The target is thiol reductase thioredoxin from Ligilactobacillus salivarius.

Target sequence: MYNYFRNYQYKKRIKKCEKLKEISIHQFKDLLNNEKKEFVLLGRPNCIYCRKYLPKIISSLEKNNISAYYLNVEEIPVEEGKEMFDKIKIEWLPSLIWIRSKNKVEILNTYSSSSAISLWLKGTLQLK

Starting antibody Fv, with VH and VL each numbered sequentially: VH: QVQLVESGGGLVKPGGSLRLSCAASGFTFSNHVMSWVRQAPGKGLEWVGRIRDKFRHYTTDYAAPVKGRFTFSRDDSKNTLYLQMSSLKTEDTALYYCTTQLSLYYSDNGPFQYWGQGTLVTVSS VL: DIQMTQSPSSLSASVGDRVTITCRASQSVDLFLNWYQQKPGKAPKFLIYAADELAGGVPSRFRGSGSGTDFTLTISSLQPEDFATYYCQQVLSLPWTFGQGTKVEIK

Predicted complex (target, then binder):
């Protein structure tokens, strides 16, 4: 019951953020397969750390005027999701990633300071 | 109702070997990172190592004092975790707990949620 | 390795007392800090995760706080069943490490 309220607030923050665009698993696979150089936030409402770090991540995107996609990993069949994220080396959530190629992403440490997140976002975007 | 039941503890001489087992029930075993945590008599808790789920290819990590001497394995079809111990030292004397972290959606930073009651290993001449 | 240091190592308290236990990390663990309760002869019981999130069924008299290197477990009004040893644990960086424990005793 306590988690229901926090899950609702998490989803609401995602929807309200103009710098985040929620995508499906199919859209995410398209980004990977077409090697789109984009930021993607990986998370889920039932993840404590996702809920705790989301405000900092959103603030960093907004302050830097940088957009990202959002993928809710709870909407993926569990075995498919685990297999896919193993290939690109996702080991925890939340993860903010930059797609480099089909099987390679750059991963931001989301528990970094706001200034470290900003530096990473700006520096990574310049690698376009 | 979740259960973890350790077995295989006993008395062994230094340099000897033992195999511990942990039988699990009441949860989806294959979704969990499994750990061993030990507690020497009258002492605190010490993480021994972990074995990850099948989607992380059962990779293992060990605490330095046991690396090279202890080997974790698991059989998801039997819901069982194993600890093979070799080259045992008196410092390995402890109650050995089997414990879990949920690994669903790749979050290994959760708490040790479920614990067994432990199995006692005594290494003594 | 990240060393976790608890303080005090033991304390004596009466039922109804406010109890405070601290845990200090040798380097930042951000919010990756858990608390466990262990009664004599029993397995540890999961109490708090992510520094301040109570496990299901844990009484509201328990409170976790802190981030980075300094963490606190508070019991607002000690009950008879709270006499136990308490451990903090970091789960940011392998090896996962526990504090040495804090024993809370009667009187």
């Amino acid at each position: 019951m306590y988690n229901y309220f926090r899950n609702y607030q998490y989803k609401k923050r995602i929807k309200k953020c103009e710098k985040l665009k929620e995508i499906s698993i199919h859209q995410f696979k398209d980004l990977l397969n077409n090697e789109k150089k984009e930021f993607v936030l990986l998370g889920r409402p039932n993840c404590i750390y996702c809920r705790k770090y989301l405000p900092k991540i959103i603030s960093s995107l907004e302050k830097n005027n940088i957009s990202a996609y959002y993928l809710n990993v709870e909407e993926i069949p569990v075995e498919e999701g685990k297999e896919m994220f193993d290939k690109i080396k996702i080991e925890w959530l939340p993860s903010l990633i930059w797609i480099r190629s089909k099987n390679k992403v750059e991963i931001l440490n989301t528990y970094s300071s706001s200034s470290a997140i900003s530096l990473w976002l700006k520096g990574t975007l310049q690698l376009k | 109702q979740v259960q973890l039941v350790e077995s295989g503890g006993g008395l062994v001489k230094p340099g000897g070997s033992l195999r511990l087992s942990c039988a699990a029930s009441g949860f989806t075993f294959s979704n969990h990172v499994m750990s061993w945590v030990r507690q020497a008599p009258g002492k605190g808790l010490e993480w021994v190592g972990r074995i990850r789920d099948k989607f992380r290819h059962y990779t293992t990590d060990y605490a330095a004092p046991v690396k090279g001497r202890f080997t974790f394995s698991r059989d998801d079809s039997k819901n069982t975790l194993y600890l093979q111990m070799s080259s045992l030292k008196t410092e390995d004397t402890a109650l050995y707990y089997c414990t879990t972290q949920l690994s669903l959606y790749y979050s290994d930073n959760g708490p040790f949620q479920y614990w067994g009651q432990g199995t006692l290993v005594t290494v003594s001449s | 390795d990240i060393q976790m240091t608890q303080s005090p190592s033991s304390l004596s308290a009466s039922v109804g007392d406010r109890v405070t236990i601290t845990c200090r990390a040798s380097q930042s663990v951000d919010l990756f800090l858990n608390w466990y309760q262990q009664k004599p002869g029993k397995a540890p019981k999961f109490l708090i995760y992510a520094a301040d999130e109570l496990a299901g069924g844990v009484p509201s008299r328990f409170r976790g706080s802190g981030s980075g290197t300094d963490f606190t477990l508070t019991i607002s009004s000690l009950q008879p069943e709270d006499f136990a040893t308490y451990y903090c644990q970091q789960v940011l960086s392998l090896p996962w490490t526990f504090g040495q424990g804090t024993k809370v005793e009667i009187k």

All structures and outcomes here are computed predictions, not experimental measurements.

The first candidate is VH D53N/S103V. Both original residues engage target K82, D53 through a salt bridge and S103 through a backbone hydrogen bond. The predicted effect is to weaken binding greatly. The variant has no reliable pose, so a cost from removing the charge opposite K82 is only an inference.

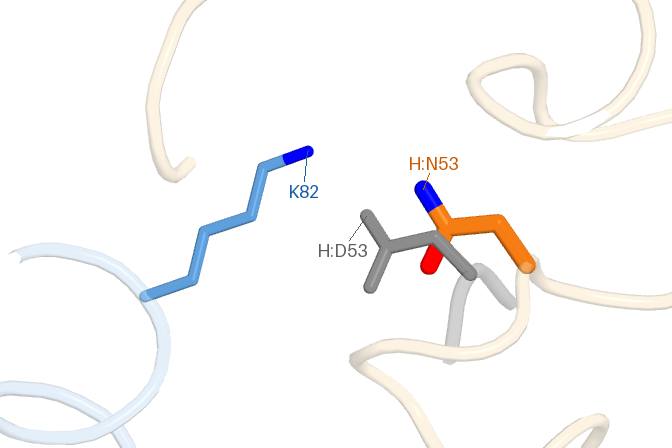
VH D53N beside target K82, with the old side chain gray, the new one orange and the target blue. Here and below, any dashes link polar atoms that lie close in one sampled model; some don't hold up in repeat predictions, and the text doesn't count them.

VH R56Y/VL A50Y replaces an arginine that grazes target D86, I90 and E91 and an alanine that rests against target Y49 and K52. Predicted binding is far worse than that of the parent sequence. No dependable complex emerges. Tyrosine may crowd the alanine's site, but either edit could be responsible.

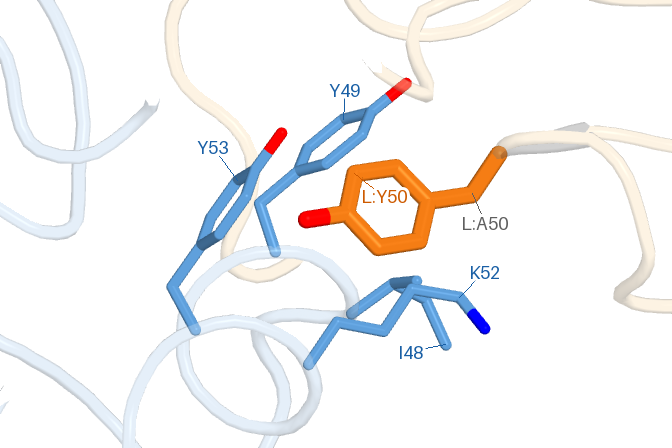
VL A50Y, laid onto the parent's pose, with target I48, Y49, K52 and Y53.

VL F32P removes a ring that lies against target Y49 and Y111. Compared with the parent sequence, the variant is expected to bind more weakly. Its placement is uncertain, but proline probably cannot match the broad face that phenylalanine offers these tyrosines.

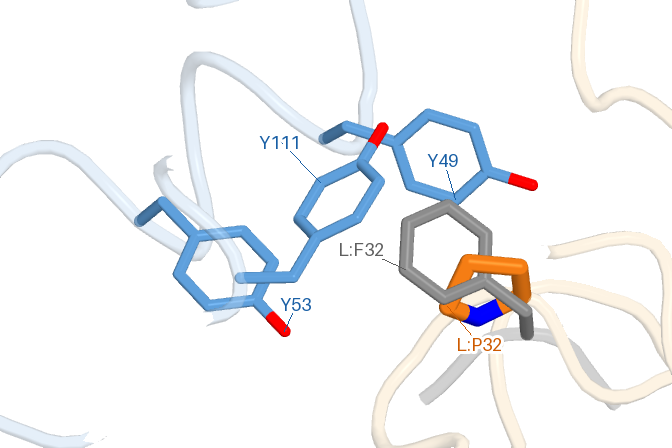
VL F32P with target Y49, Y53 and Y111.

In VH L104D/Y106P, the original leucine skims target R44, V78 and K82, while the tyrosine leans on K82 and shares a backbone hydrogen bond with target W92. Introducing the pair is predicted to raise binding, and this becomes the parent sequence.

VH D104 forms a salt bridge with target R44, and VH P106 nestles among target F85, I90, E91, W92 and L93. Neighboring VH Y105 and S107 gain hydrogen bonds, although VH R52 and D53 lose their salt bridges. An acid facing arginine and a compact ring on a largely hydrophobic patch both plausibly help, but their contributions cannot be separated.

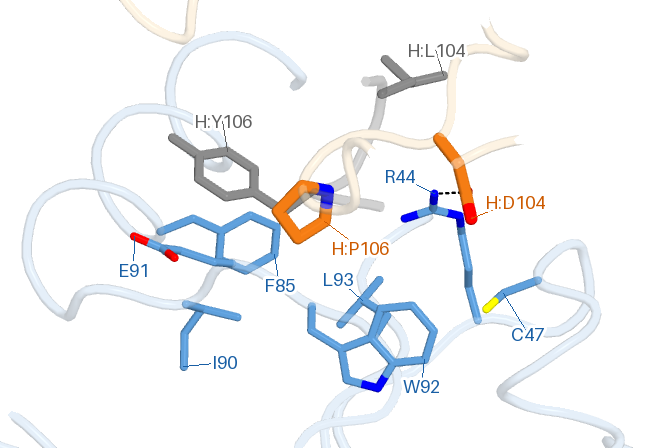
VH L104D/Y106P with target R44, F85 and I90 through L93.

VH D108H changes a residue with no lasting target contact. In the model, it leaves binding about as it is, and the parent stays. The histidine brushes target E91 and VH R52 regains its bridge to E91, perhaps offset by VH P106 parting from target W92.

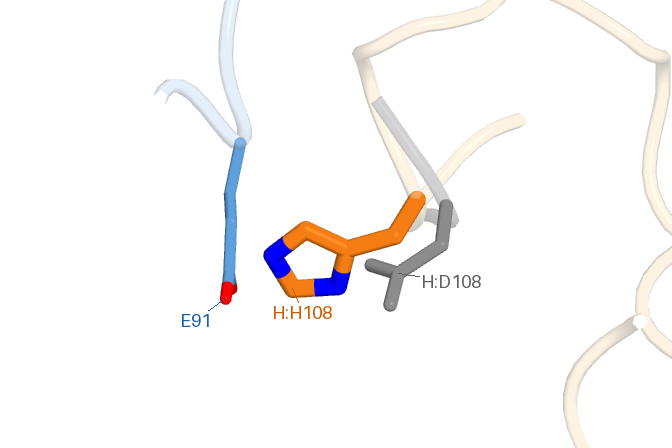
VH D108H beside target E91.

VH S107D/VL F32P alters a serine that touches target W92 and hydrogen-bonds to the L93 backbone, plus the ring that now meets target Y49, W92 and Y111. Computed binding is worse than the parent's. The proline keeps those partners, but the aspartate only grazes target E91 and L93, and VH P106 loses some packing. Either the smaller ring or the disturbed CDR-H3 loop could account for this.

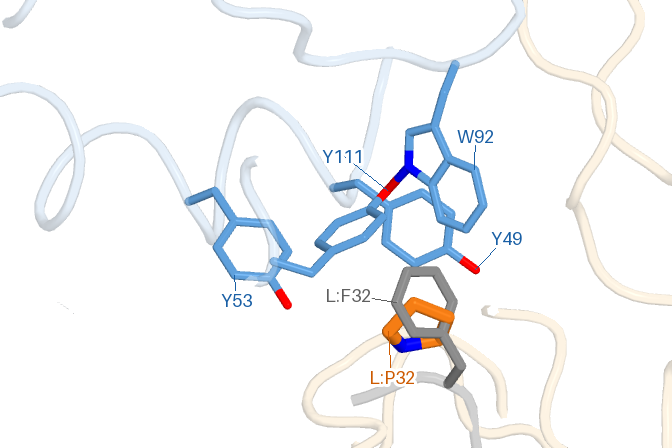
VL F32P with target Y49, Y53, W92 and Y111.

VH P106N/VL A50F replaces the proline on the target's F85 and I90–L93 patch and the alanine against target Y49 and K52. Against the parent sequence, this variant is predicted to bind far more weakly. No trustworthy pose is available; a polar amide on a hydrophobic patch and added bulk at VL 50 are both possible causes.

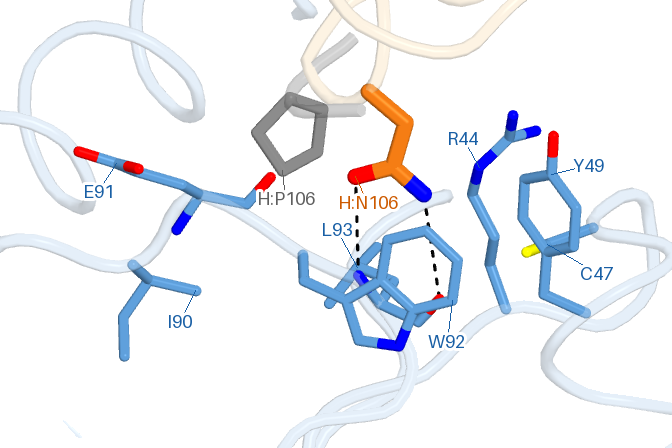
VH P106N with target R44, C47, Y49 and I90 through L93.

VH P106S/S107G changes the same proline and the serine that holds target W92 and L93. Introducing these edits is expected to lower binding. VH S106 packs only against L93, while VH G107 makes a backbone hydrogen bond with target E91. Salt bridges return at VH R52 and D53, but apparently cannot compensate for reduced packing and a presumably looser loop.

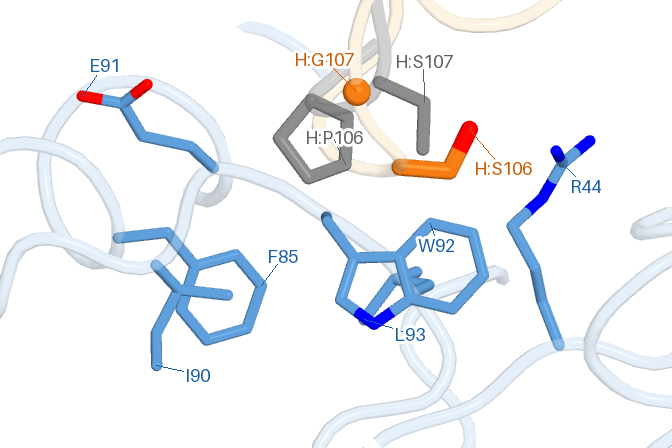
VH P106S/S107G with target R44, F85 and I90 through L93.

VH S107D/D108H combines earlier edits, at the serine bonded to target L93 and the aspartate without a steady partner. Their modelled effect is to strengthen binding, and both pass into the parent sequence.

The new residues only lightly touch target E91 and W92, respectively. Elsewhere, VH R52 and D53 recover their bridges to target E91 and K82, and VH F55 reaches target E83, so the benefit may be indirect. D108H alone was neutral and S107D previously came with VL F32P, which shows how hard it is to judge an edit apart from its companions.

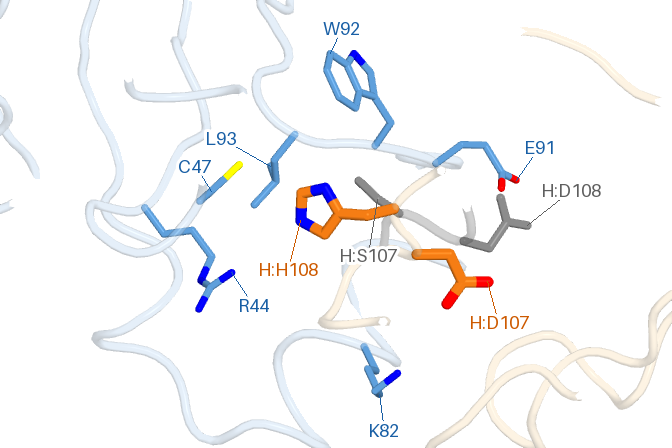
VH S107D/D108H with target R44, K82, E91, W92 and L93.

VH K54N/VL F32L replaces a lysine that just reaches target E79 and the phenylalanine against target Y49 and Y111. Predicted binding falls far below the parent's. The asparagine has no stable contact, and the leucine meets target Y49 and W92 but not Y111. Losing the aromatic face may matter, as may packing lost at VH F55 and R56.

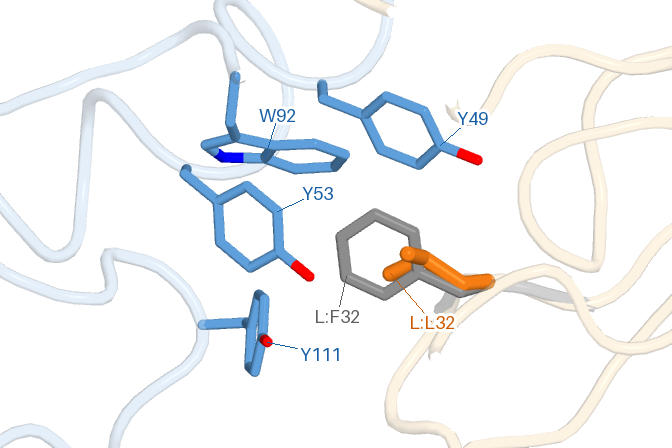
VL F32L with target Y49, Y53, W92 and Y111.

In VH F55I/Y105K, the original phenylalanine covers target E79, K82 and E83, while the tyrosine lies on target V73, V78, G81 and F85 and hydrogen-bonds to the V73 backbone. Relative to the parent, the variant is computed to bind much more weakly. Isoleucine loses E79, and lysine packs only against target R44. Abandoning a hydrophobic surface and bringing like charges together probably both hurt.

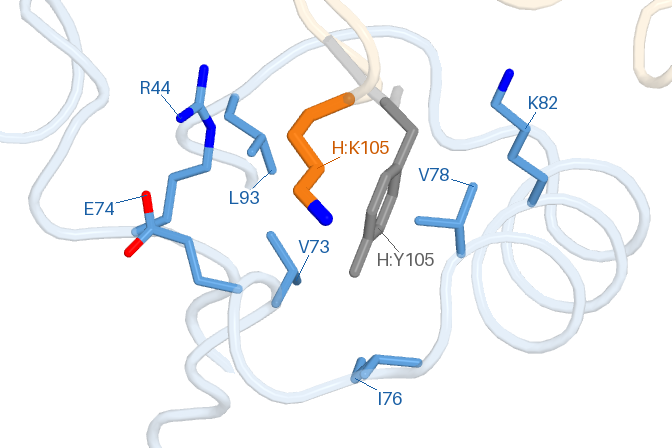
VH Y105K with target R44, V73, E74 and V78.

VH D107K/VL F32L reverses a charge that grazes target E91 and removes the ring against target Y49 and Y111. Introducing both is predicted to lower binding sharply. Without a credible pose, contacts cannot explain the result, though the earlier F32L candidate fared similarly.

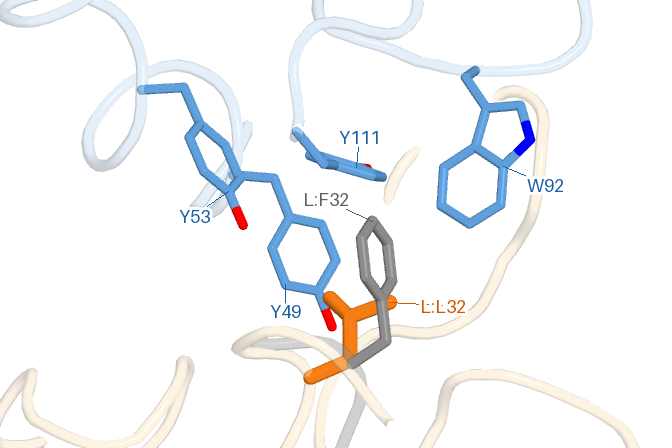
VL F32L amid target Y49, Y53, W92 and Y111.

VL F32P now returns alone, replacing that same ring in the current parent. Its predicted effect is to weaken binding. Proline touches target Y49 and W92 but loses Y111, and new contacts from VH N109 and VL L31 to Y49 do not appear to compensate. This suggests that the target's aromatic cluster prefers a large, flat partner.

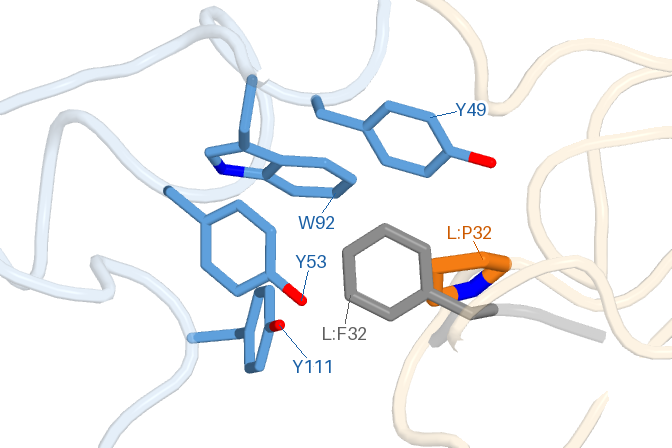
VL F32P beside target Y49, Y53, W92 and Y111.

VH N31P alters a CDR-H1 residue in glancing contact with target K82. Modelled binding is far worse than that of the parent sequence. Proline touches K82 just as lightly, so the contacts offer no explanation; it may strain the loop's backbone.

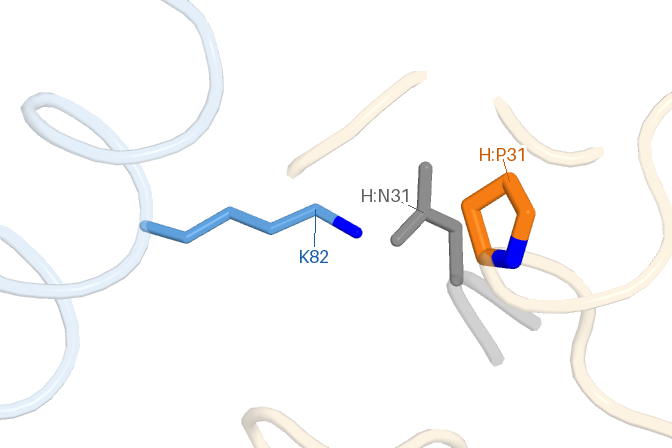
VH N31P beside target K82.

VH P111A changes a CDR-H3 residue with no persistent target contact. Set against the parent sequence, the variant is predicted to bind far more tightly, and it becomes the new parent.

The alanine also stays off the target. However, VH D104 now packs against target V78 and K82, and VH R56 against target F85, while the bridges from VH D53 to target K82 and VH R56 to target D86 disappear. Removing proline may let the loop settle into a closer fit.

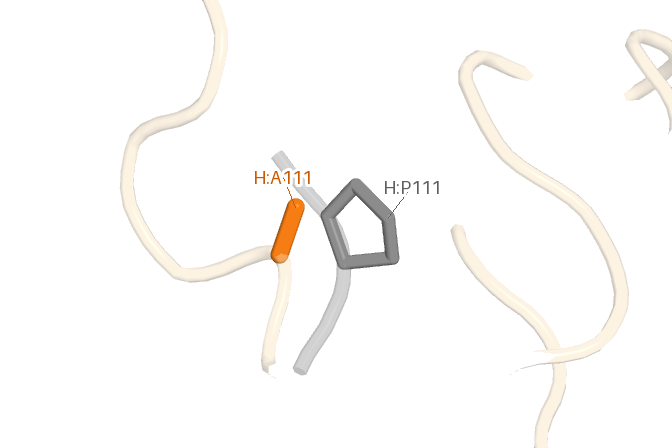
VH P111A, with no target residue near enough to draw.

In VH R56K/Y105W, the original arginine lies along target F85 and D86, hydrogen-bonds to the I90 backbone and pairs with E91; the tyrosine meets target R44, V73, E74 and F85. Introducing these edits is expected to lower binding. Lysine keeps the polar links and adds a bridge to D86 but loses the packing. Tryptophan trades E74 for target V78 and G81, and VH D104 loses its bridge to target K82. Shape seems to matter here beyond charge or aromatic character.

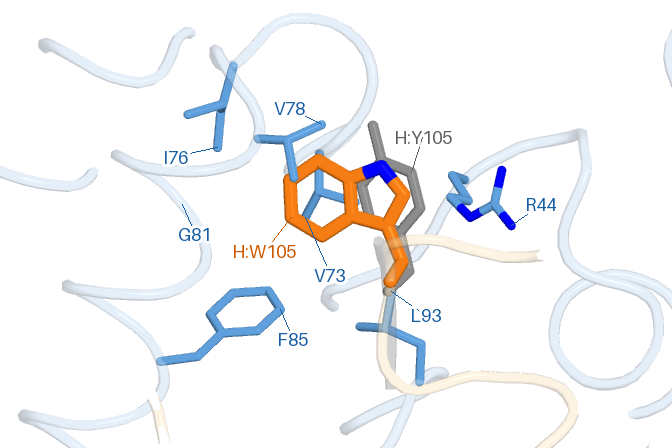
VH Y105W with target R44, V73, V78, G81 and F85.

VL F32V/A50F replaces the ring against target Y49, W92 and Y111 and the alanine against target I48 and Y49. The computed effect is to weaken binding. Valine retains only Y49, whereas the new phenylalanine keeps the alanine's partners. Lost aromatic packing at VL 32 is the likelier cause, though neither edit is isolated.

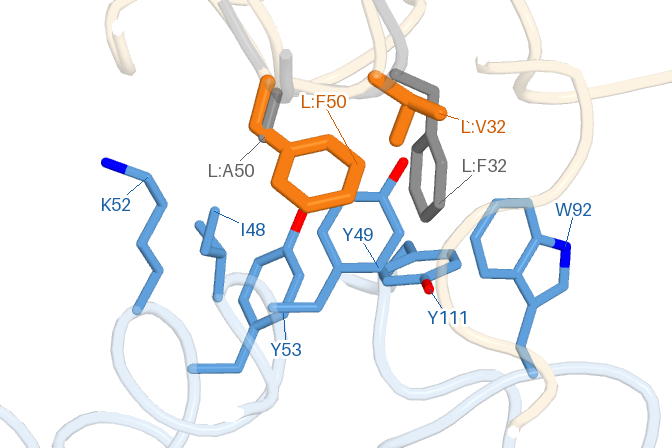
VL F32V/A50F with target I48, Y49, K52, W92 and Y111.

The best design overall carries VH L104D/Y106P/S107D/D108H/P111A, all in CDR-H3, and is predicted to bind far better than the starting Fv.

Final sequence: VH: QVQLVESGGGLVKPGGSLRLSCAASGFTFSNHVMSWVRQAPGKGLEWVGRIRDKFRHYTTDYAAPVKGRFTFSRDDSKNTLYLQMSSLKTEDTALYYCTTQLSDYPDHNGAFQYWGQGTLVTVSS VL: DIQMTQSPSSLSASVGDRVTITCRASQSVDLFLNWYQQKPGKAPKFLIYAADELAGGVPSRFRGSGSGTDFTLTISSLQPEDFATYYCQQVLSLPWTFGQGTKVEIK

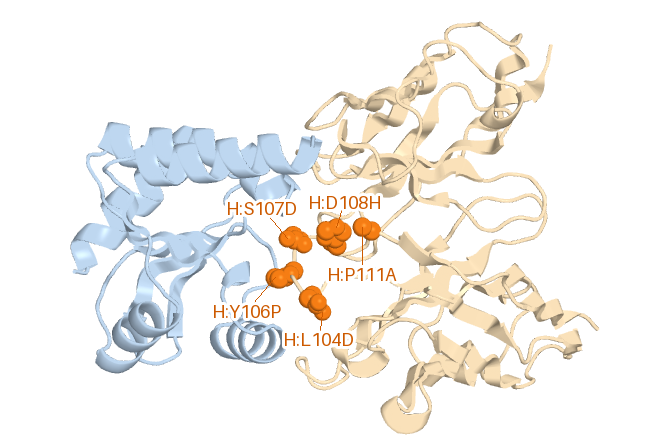
The final complex, with the target pale blue, the binder pale orange and side chains that differ from the start as orange spheres.

The predictions favor a CDR-H3 with acids at VH 104 and 107, which finally pair with target K82 and R44, respectively. Between them, they favor tyrosine at VH 105 against target V73 and F85, and proline at VH 106 against target F85, W92 and L93. Alanine is preferred to proline at VH 111, the only gain traced to a single edit. In CDR-H2, VH F55 covers the target helix around K82, while VH R52, R56 and H57 complement the acidic target residues E91 and D86.

On VL, the predictions favor F32 against target Y49, W92 and Y111, a small residue at position 50, and the untouched acids D52 and E53 opposite target K52 and R6. They disfavor proline at VH 31 or VL 32. On the less certain evidence of paired edits, they also argue against aliphatic residues at VL 32, aromatic bulk at VL 50, polar residues at VH 106, and replacing VH F55, R56 or Y105.